# Shaping a minibinder for a type I restriction enzyme domain

How does a small protein hold on to a surface where greasy side chains sit among charged ones? That was the problem posed by this site on a bacterial type I restriction enzyme R protein N-terminal domain-containing protein. A helical stretch displayed leucine, valine, tyrosine and methionine between arginines and serines, with acidic residues nearby. Covering such a surface takes water away from polar groups, which then need new partners.

The target sequence: MKPDETNPDIIVDFITGESVPHVGPEINRQRMERYLVEERGYRREEILVDAPIAIDIDGETYRSTVDLVVRIDERPLIAIKCAAGSLGSREREIVSAARLLADSPLPLAVVSDGSDAKVLDGGSGKKRGSGMAAIPSREEAVVMAQADPLPPVPADRLAREKLVFRSYDSMNVNVRSREK

The starting binder, 69 residues long: MTKEERLAKLDVELIEYQALYDHLKSNFDEFMRRVGPNDPERAREGREALRLVQKAIDEIKERQRRVAQ

Predicted starting complex, target first:
């Protein structure tokens, strides 16, 4: 086996097989992808990498991605933010994403650095658990997928969630750029 | 909904938006200290995010004034 270069510019994504830049928390995302498949039992096709999200604010569309979305039978259940810094500062962001990705809030929102995680209720935003093991197994997610959807977010609350998401997403200050 | 209930709801919204603004401003100042001059596009996006939240705060304050009449 050849040794890796000390600072590779490119990582091969575990789920998609595509080359992605080694910037920011990308290594943490790769750890999460492996964890979901190898330790929690999800199939690769059940994990959407860079899940698209688009929101309309003041007549303009803001487009971005959510790091990972877990789906069972095409029903999105868990939105995951892969962070490199404090997990607490990203909780509100990923909860807002869970409320915006579908017609009803996804049941769970997760923020993780690949070693630790916070698992939050996607509807209420309240903590459901801490640690990587708090992320549901595939078997638990299959049960979740059979439950009734959470109530839709009221329209006035939805406008607020859009501002929350855009604000945190556009100001993602955990920069991984190398100083020259 | 009564006048008092409407004003109380607006107060809760205002508190939430103000807290969002304060958090974003803190994050933006940290970004500007570490990276900002080297990433002007993200600096512009951050300023726009703060502007949008301030606009929402101003609109809530205007609604409070109208309801309070």
């Amino acid at each position: 086996m050849k040794p890796d270069e000390t600072n590779p510019d490119i990582i091969v994504d575990f789920i998609t097989g595509e080359s992605v830049p080694h910037v920011g928390p990308e290594i943490n995302r790769q750890r999460m992808e492996r964890y979901l498949v190898e330790e929690r039992g999800y199939r690769r096709e059940e994990i959407l990498v860079d899940a698209p999200i688009a929101i309309d604010i003041d007549g303009e569309t803001y487009r971005s991605t959510v790091d990972l979305v877990v789906r069972i039978d095409e029903r999105p259940l868990i939105a995951i933010k892969c962070a490199a810094g404090s997990l607490g500062s990203r909780e509100r962001e990923i909860v807002s994403a869970a409320r915006l990705l579908a017609d009803s809030p996804l049941p769970l929102a997760v923020v993780s650095d690949g070693s630790d995680a916070k698992v939050l209720d996607g509807g209420s935003g309240k903590k459901r658990g801490s640690g990587m093991a708090a992320i549901p197994s595939r078997e638990e997610a299959v049960v979740m997928a059979q439950a009734d959807p959470l109530p839709p977010v009221p329209a006035d609350r939805l406008a607020r969630e859009k501002l929350v998401f855009r604000s945190y997403d556009s100001m993602n200050v955990n920069v991984r750029s190398r100083e020259k | 909904m009564t006048k008092e209930e409407r004003l109380a709801k607006l107060d809760v919204e205002l508190i939430e938006y103000q807290a969002l603004y304060d958090h974003l401003k803190s994050n933006f100042d940290e970004f500007m200290r570490r990276v900002g001059p080297n990433d002007p596009e993200r600096a512009r996006e951050g300023r726009e995010a703060l502007r949008l939240v301030q606009k929402a705060i101003d609109e809530i304050k205007e609604r409070q004034r109208r309801v309070a009449q």

All structures and effects here came from a structure prediction model rather than from measurement, and real binding may differ.

The binder met the target with two helices. On the first, Tyr17, Leu20, His23, Leu24, Phe28 and Phe31 lay along the target from Arg160 to Val173. On the second, Ala49 rested against target Ser167 and Leu52 against Arg166, while Arg42, Glu45 and Lys55 made polar contacts. A script chose the mutations and applied each set to the best sequence so far, the working design.

Design 1. Val35→Tyr/Leu52→Val gave a large predicted loss. Binder Val35 had only grazed target Ser177, while Leu52 had leaned on Arg166. The mutant could not be placed reliably on the target, so there were no new contacts to read, and neither mutation could be singled out.

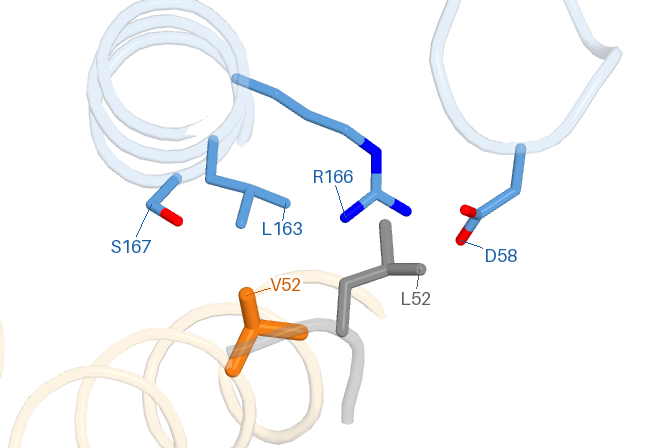
Leu52→Val, with the old side chain in gray, the new one in orange, and target Asp58, Leu163, Arg166 and Ser167 in blue. Dashes in these pictures mark polar contacts in a single prediction; the text follows the consensus of the predictions, so the two can differ.

Design 2. With Arg42→Ala, computed binding went down. The arginine had reached from the second helix to hydrogen-bond with the backbone of target Asn172. Alanine's methyl group cannot do that, which may explain the loss, although the mutant gave no dependable structure to check.

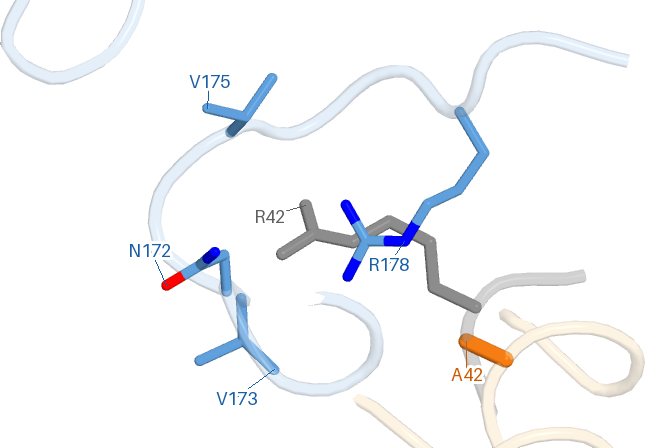
Arg42→Ala near target Asn172, Val173, Val175 and Arg178.

Design 3. Ala49→Arg was predicted to bind much more weakly. The small alanine had sat against target Ser167, and no convincing complex emerged after the swap. A long, positive side chain probably had too little room there, and target Arg166 may have repelled it as well.

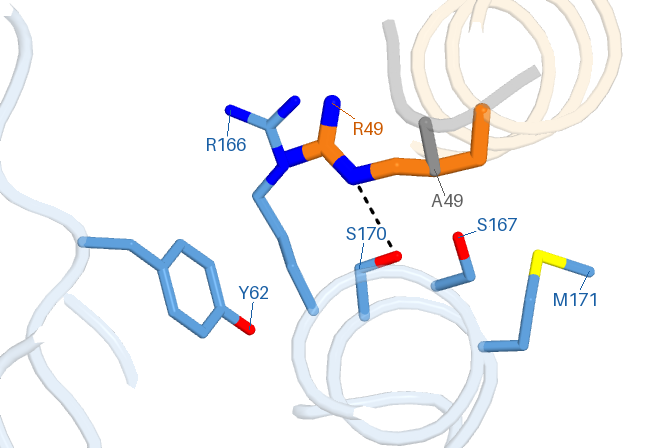
Ala49→Arg among target Tyr62, Arg166, Ser167, Ser170 and Met171.

Design 4. The predicted effect of His23→Asn/Glu45→Gln was positive. On the first helix, Asn23 kept histidine's packing against target Tyr168 and added a hydrogen bond to it. On the second, Gln45 gave up a salt bridge to target Arg166 and only brushed that residue and Ser170. The new bond may have helped, but the mutations were not tested apart. Both entered the working design.

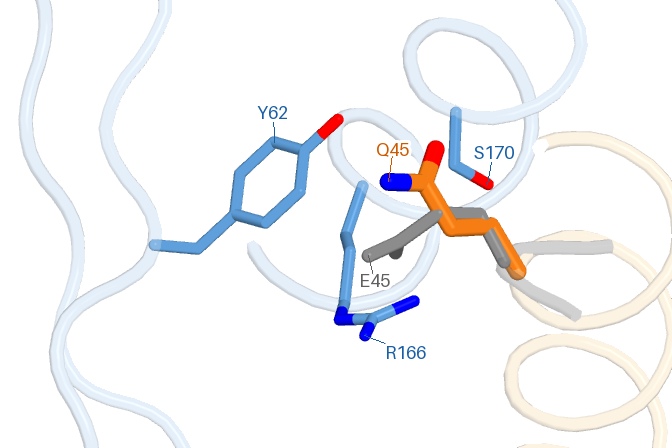
Glu45→Gln beside target Tyr62, Arg166 and Ser170.

Design 5. Val35→Ala/Leu52→Ile sent computed binding sharply down. Val35 had made only glancing contact with target Val175, whereas Leu52 had nestled against Leu163 and Arg166. The mutant's placement was uncertain. Isoleucine, like valine in design 1, branches close to the backbone and may have fitted position 52 poorly, but position 35 changed both times too.

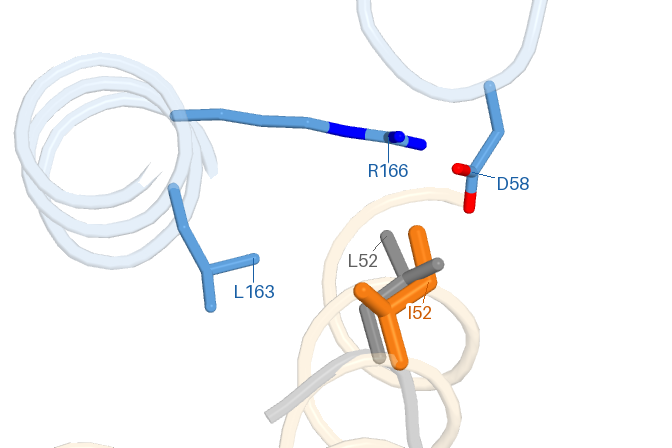
Leu52→Ile with target Asp58, Leu163 and Arg166.

Design 6. Phe31→Tyr left predicted binding about the same. Phenylalanine had covered target Met171 and Val173, while tyrosine kept only Met171, and binder Leu20 lost touch with target Leu163. The added hydroxyl brought no evident benefit, so Phe31 stayed.

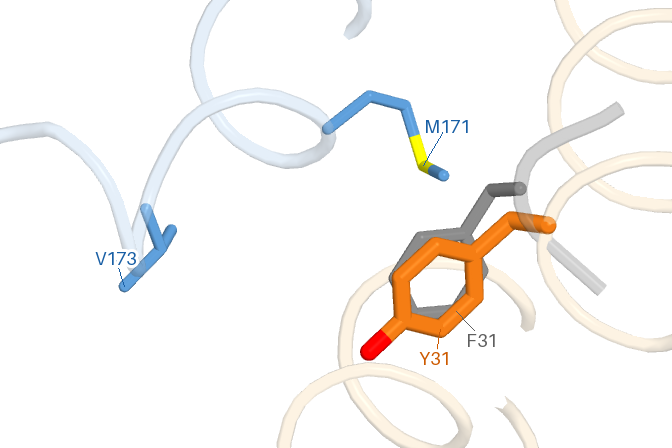
Phe31→Tyr next to target Met171 and Val173.

Design 7. For Leu20→Trp/Phe28→Tyr, predicted binding was far weaker. Leu20 had fitted among target Leu163, Val164 and Tyr168, and Phe28 had rested on Met171. Tryptophan may have been too bulky for its spot, but with two mutations and no trustworthy complex, that remained an inference.

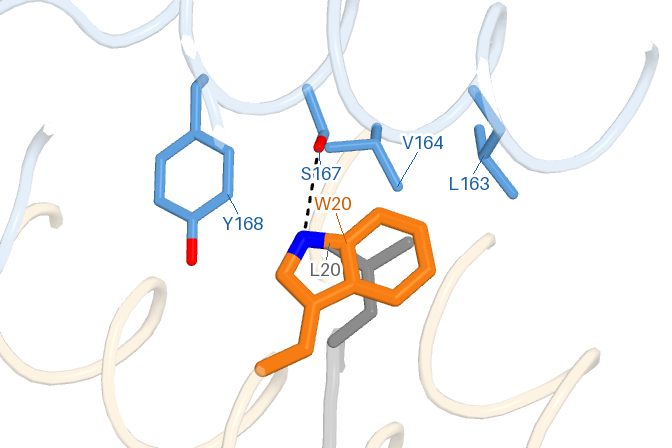
Leu20→Trp with target Leu163, Val164, Ser167 and Tyr168.

Design 8. Glu16→Ile/Asn23→Gln made little difference to computed binding. Ile16 still lay against target Arg160 but lacked glutamate's salt bridge, and Gln23 lost the hydrogen bond to target Tyr168, scarcely touching it. Among other small rearrangements, binder Leu24 picked up contact with Tyr168, perhaps compensating. The pair was not kept.

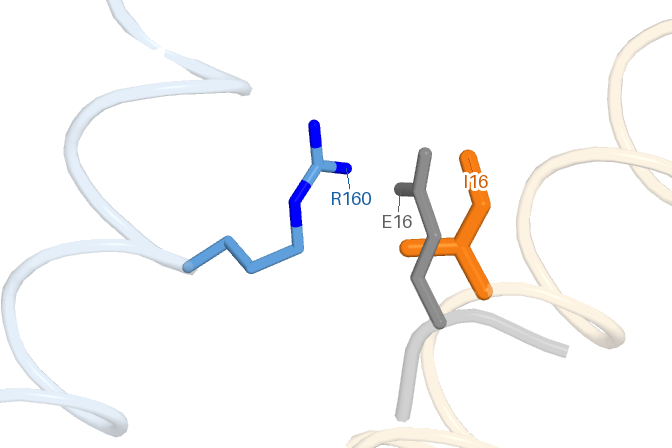
Glu16→Ile beside target Arg160.

Design 9. The predicted effect of Leu20→Ala/Asn23→Asp was roughly neutral. Ala20 gave up most of leucine's packing, while Asp23 preserved the hydrogen bond to target Tyr168. The binder shifted, losing contacts from Glu16 and Arg42 but bringing Tyr17 onto target Val164, Leu24 onto Tyr168 and the Ala49 backbone into a hydrogen bond with Ser167. This resettling may have offset the smaller side chain. The working design stayed as it was.

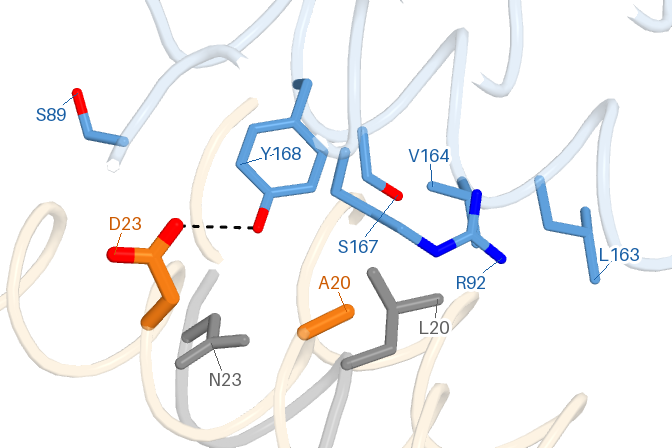
Leu20→Ala/Asn23→Asp with target residues including Arg92, Leu163, Val164 and Tyr168.

Design 10. Glu13→Val/Arg42→Lys gave a large predicted gain. Glu13 had lacked a steady partner, whereas Val13 packed against target Arg160, whose side chain offers a hydrocarbon stem as well as a charge. Lys42 kept a hydrogen bond to the backbone of target Ser170, dropped the one to Asn172 and settled against Met171. Elsewhere, binder Leu20 gained target Ser167, Asn23 lost its hold on Tyr168, and Glu48 came near the like charges of Asp58 and Glu60. The added packing plausibly outweighed those costs, and both mutations were carried forward with their separate shares unknown.

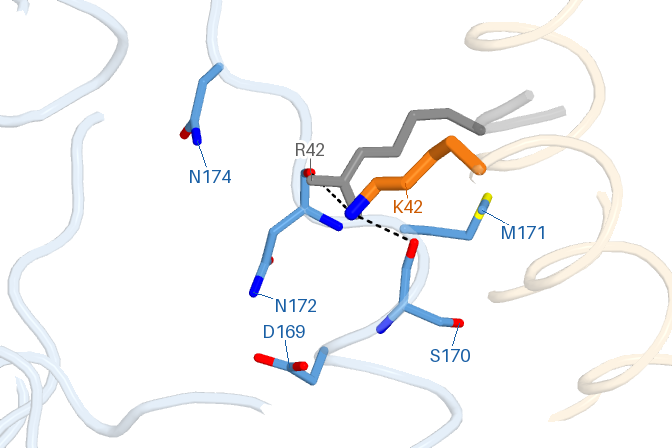
Arg42→Lys by target Asp169, Ser170, Met171, Asn172 and Asn174.

Design 11. After Asn23→Gln, computed binding held about steady. The longer amide restored packing against target Tyr168, which asparagine by then only skimmed, while binder Val53 lost contact with target Leu163. It looked like an even trade, and Asn23 remained.

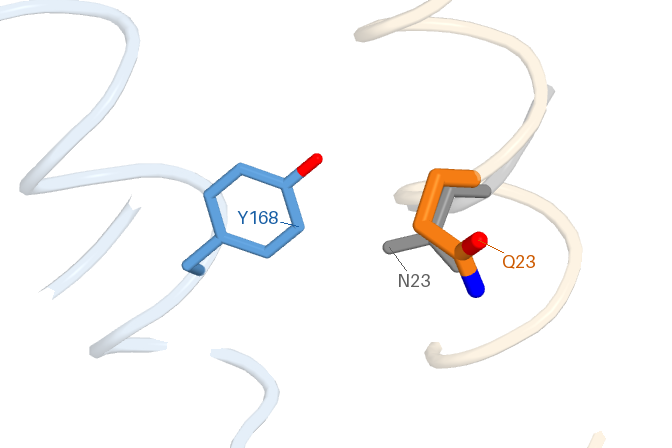
Asn23→Gln beside target Tyr168.

Design 12. Arg51→His was predicted to bind more weakly. Arg51, on the second helix, had formed a salt bridge with target Asp58, and histidine found no lasting contact. Being shorter and mostly uncharged at neutral pH, it was probably a poor partner for that carboxylate.

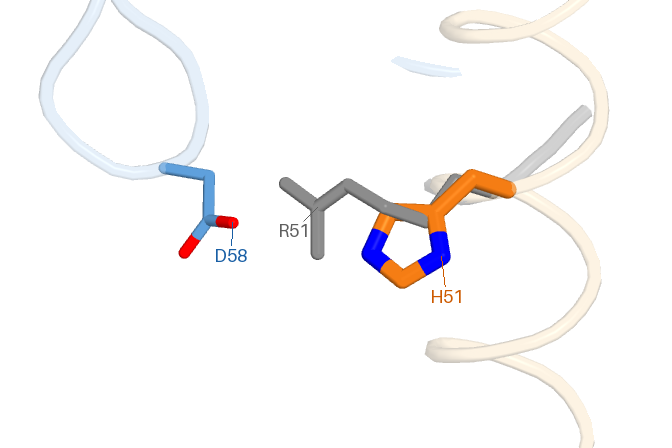
Arg51→His near target Asp58.

Design 13. Leu52→Lys had a strongly negative predicted effect. Leucine had packed against target Ile57, Asp58 and Arg166. Lysine formed salt bridges with Asp58 and Glu60, but sat close to the positive Arg166, and binder Arg51 and Lys55 both lost their own bridges to Asp58. The new charge seemed to displace existing pairings while sacrificing a nonpolar contact.

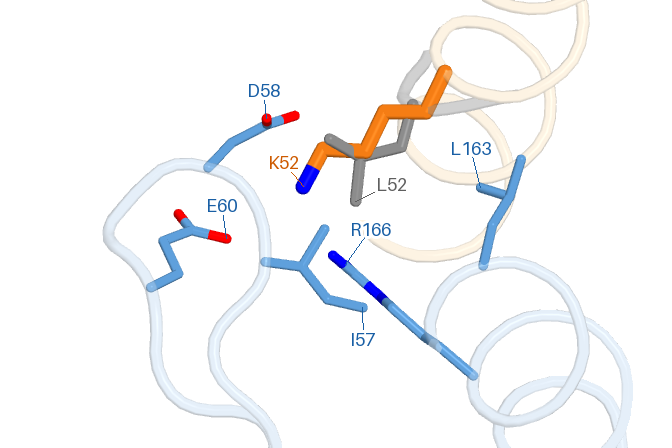
Leu52→Lys among target Ile57, Asp58, Glu60, Leu163 and Arg166.

Design 14. With Leu20→Ser/Arg51→Phe, computed binding fell steeply. Leu20 had touched target Leu163, Val164, Ser167 and Tyr168, and Arg51 had paired with Asp58. No reliable arrangement was found for the mutant. Since alanine had been tolerated at position 20 in design 9, size alone seemed an incomplete explanation; serine's polarity or the missing charge at position 51 may have mattered.

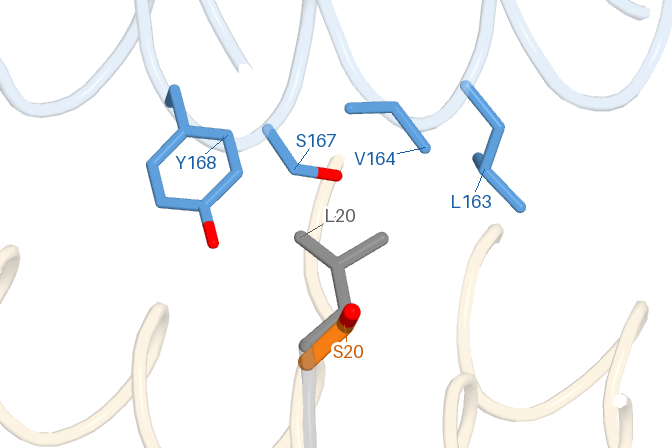
Leu20→Ser, laid onto the earlier design's pose, with target Leu163, Val164, Ser167 and Tyr168.

Design 15. Ala49→Asp/Leu52→Tyr made predicted binding much weaker. Asp49 gained a salt bridge to target Arg166, which alanine had only grazed, and Tyr52 left leucine's partners for Leu163. The whole binder moved, breaking the contacts of Val13, Glu16 and Tyr17 with target Arg160, Arg92 and Leu163, respectively. New contacts from binder Leu20 and Asn27 apparently did not make up for this.

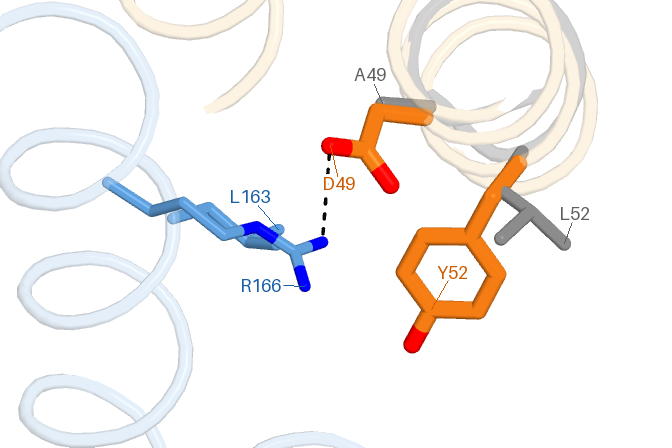
Ala49→Asp/Leu52→Tyr near target Leu163 and Arg166, with the old binder laid onto the new pose.

Design 16. Leu24→His was predicted to bind more tightly. Leucine, on the first helix, had lain against target Ser167 and Met171. Histidine kept both contacts and added hydrogen bonds to the side chain and backbone of Ser167. Its ring probably suited this half-polar patch by covering it while giving the serine a partner. His24 joined the working design.

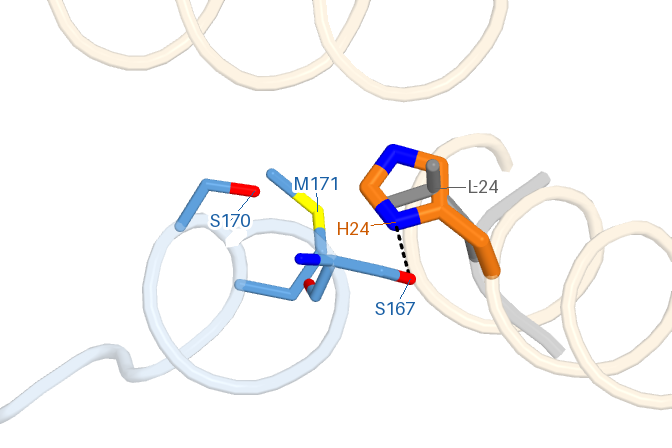
Leu24→His with target Ser167, Ser170 and Met171.

Design 17. Tyr17→Leu/His24→Ala produced a predicted loss. Leu17 hardly reached target Arg160 and Leu163, where tyrosine had packed. Ala24 lost the hydrogen bonds to target Ser167 and kept only faint contact with it and Met171. Both smaller side chains thinned the interface, so either could have contributed.

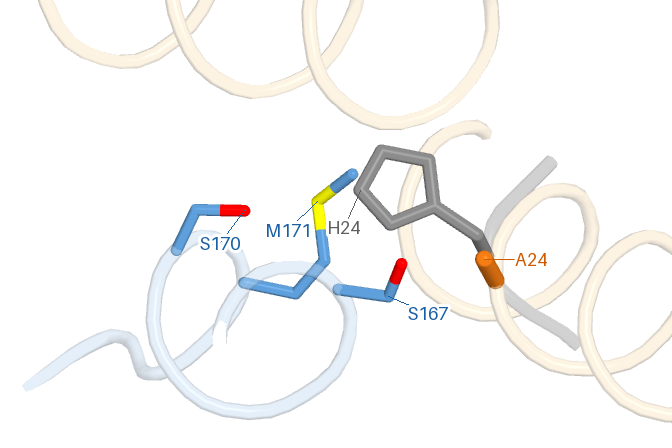
His24→Ala with target Ser167, Ser170 and Met171.

Design 18. For Arg51→His/Lys55→His, the predicted effect was strongly negative. Lys55 had formed a salt bridge with target Asp58, while Arg51 by then had no steady partner, and neither histidine made a lasting contact. Losing the bridge was a likely cause, though Arg51→His had been costly alone in design 12 and may have added to the loss.

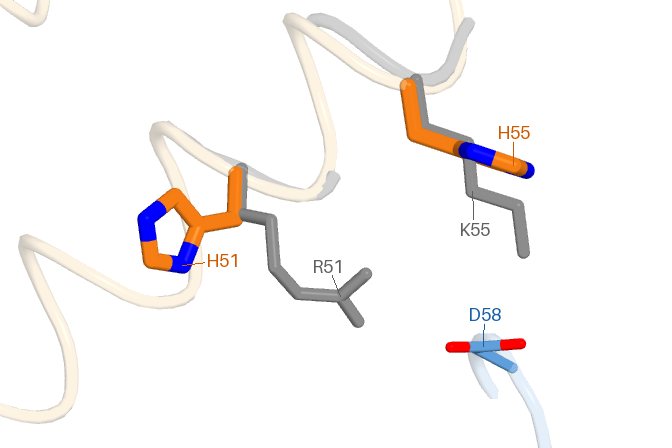
Arg51→His/Lys55→His near target Asp58.

The best overall was design 16, which carried Glu13→Val/His23→Asn/Leu24→His/Arg42→Lys/Glu45→Gln. It was predicted to bind much more tightly than the starting binder, with a confidently modelled interface.

Its sequence: MTKEERLAKLDVVLIEYQALYDNHKSNFDEFMRRVGPNDPEKARQGREALRLVQKAIDEIKERQRRVAQ

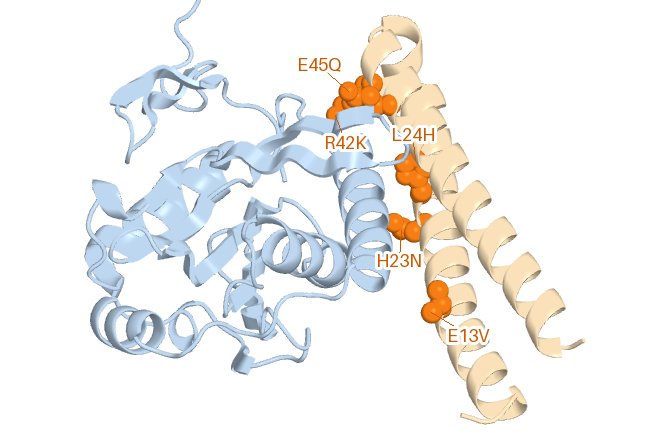
The final complex, with the target in pale blue, the binder in pale orange and side chains that differ from the start as orange spheres.

What did this target want from a binder? On the first helix, the predictions favored a mostly nonpolar stripe: Val13 and Tyr17 against target Arg160, Leu20 among Leu163, Val164 and Tyr168, and Phe28 and Phe31 over Met171. Within that stripe they preferred histidine at position 24, where it could both pack and hydrogen-bond with target Ser167. Position 23 accepted several polar side chains, and position 31 accepted tyrosine.

On the second helix, the predictions favored a long hydrogen-bond donor at position 42 to reach the target backbone at Ser170 and Asn172, a small residue at 49, leucine at 52 against target Ile57, Asp58 and Arg166, and long, positive side chains at 51 and 55 near Asp58. They argued against charge at 49 or 52, alanine at 42 and, from paired mutations only, tryptophan or serine at 20. A new salt bridge was no guarantee of a predicted gain when it came at the expense of existing packing.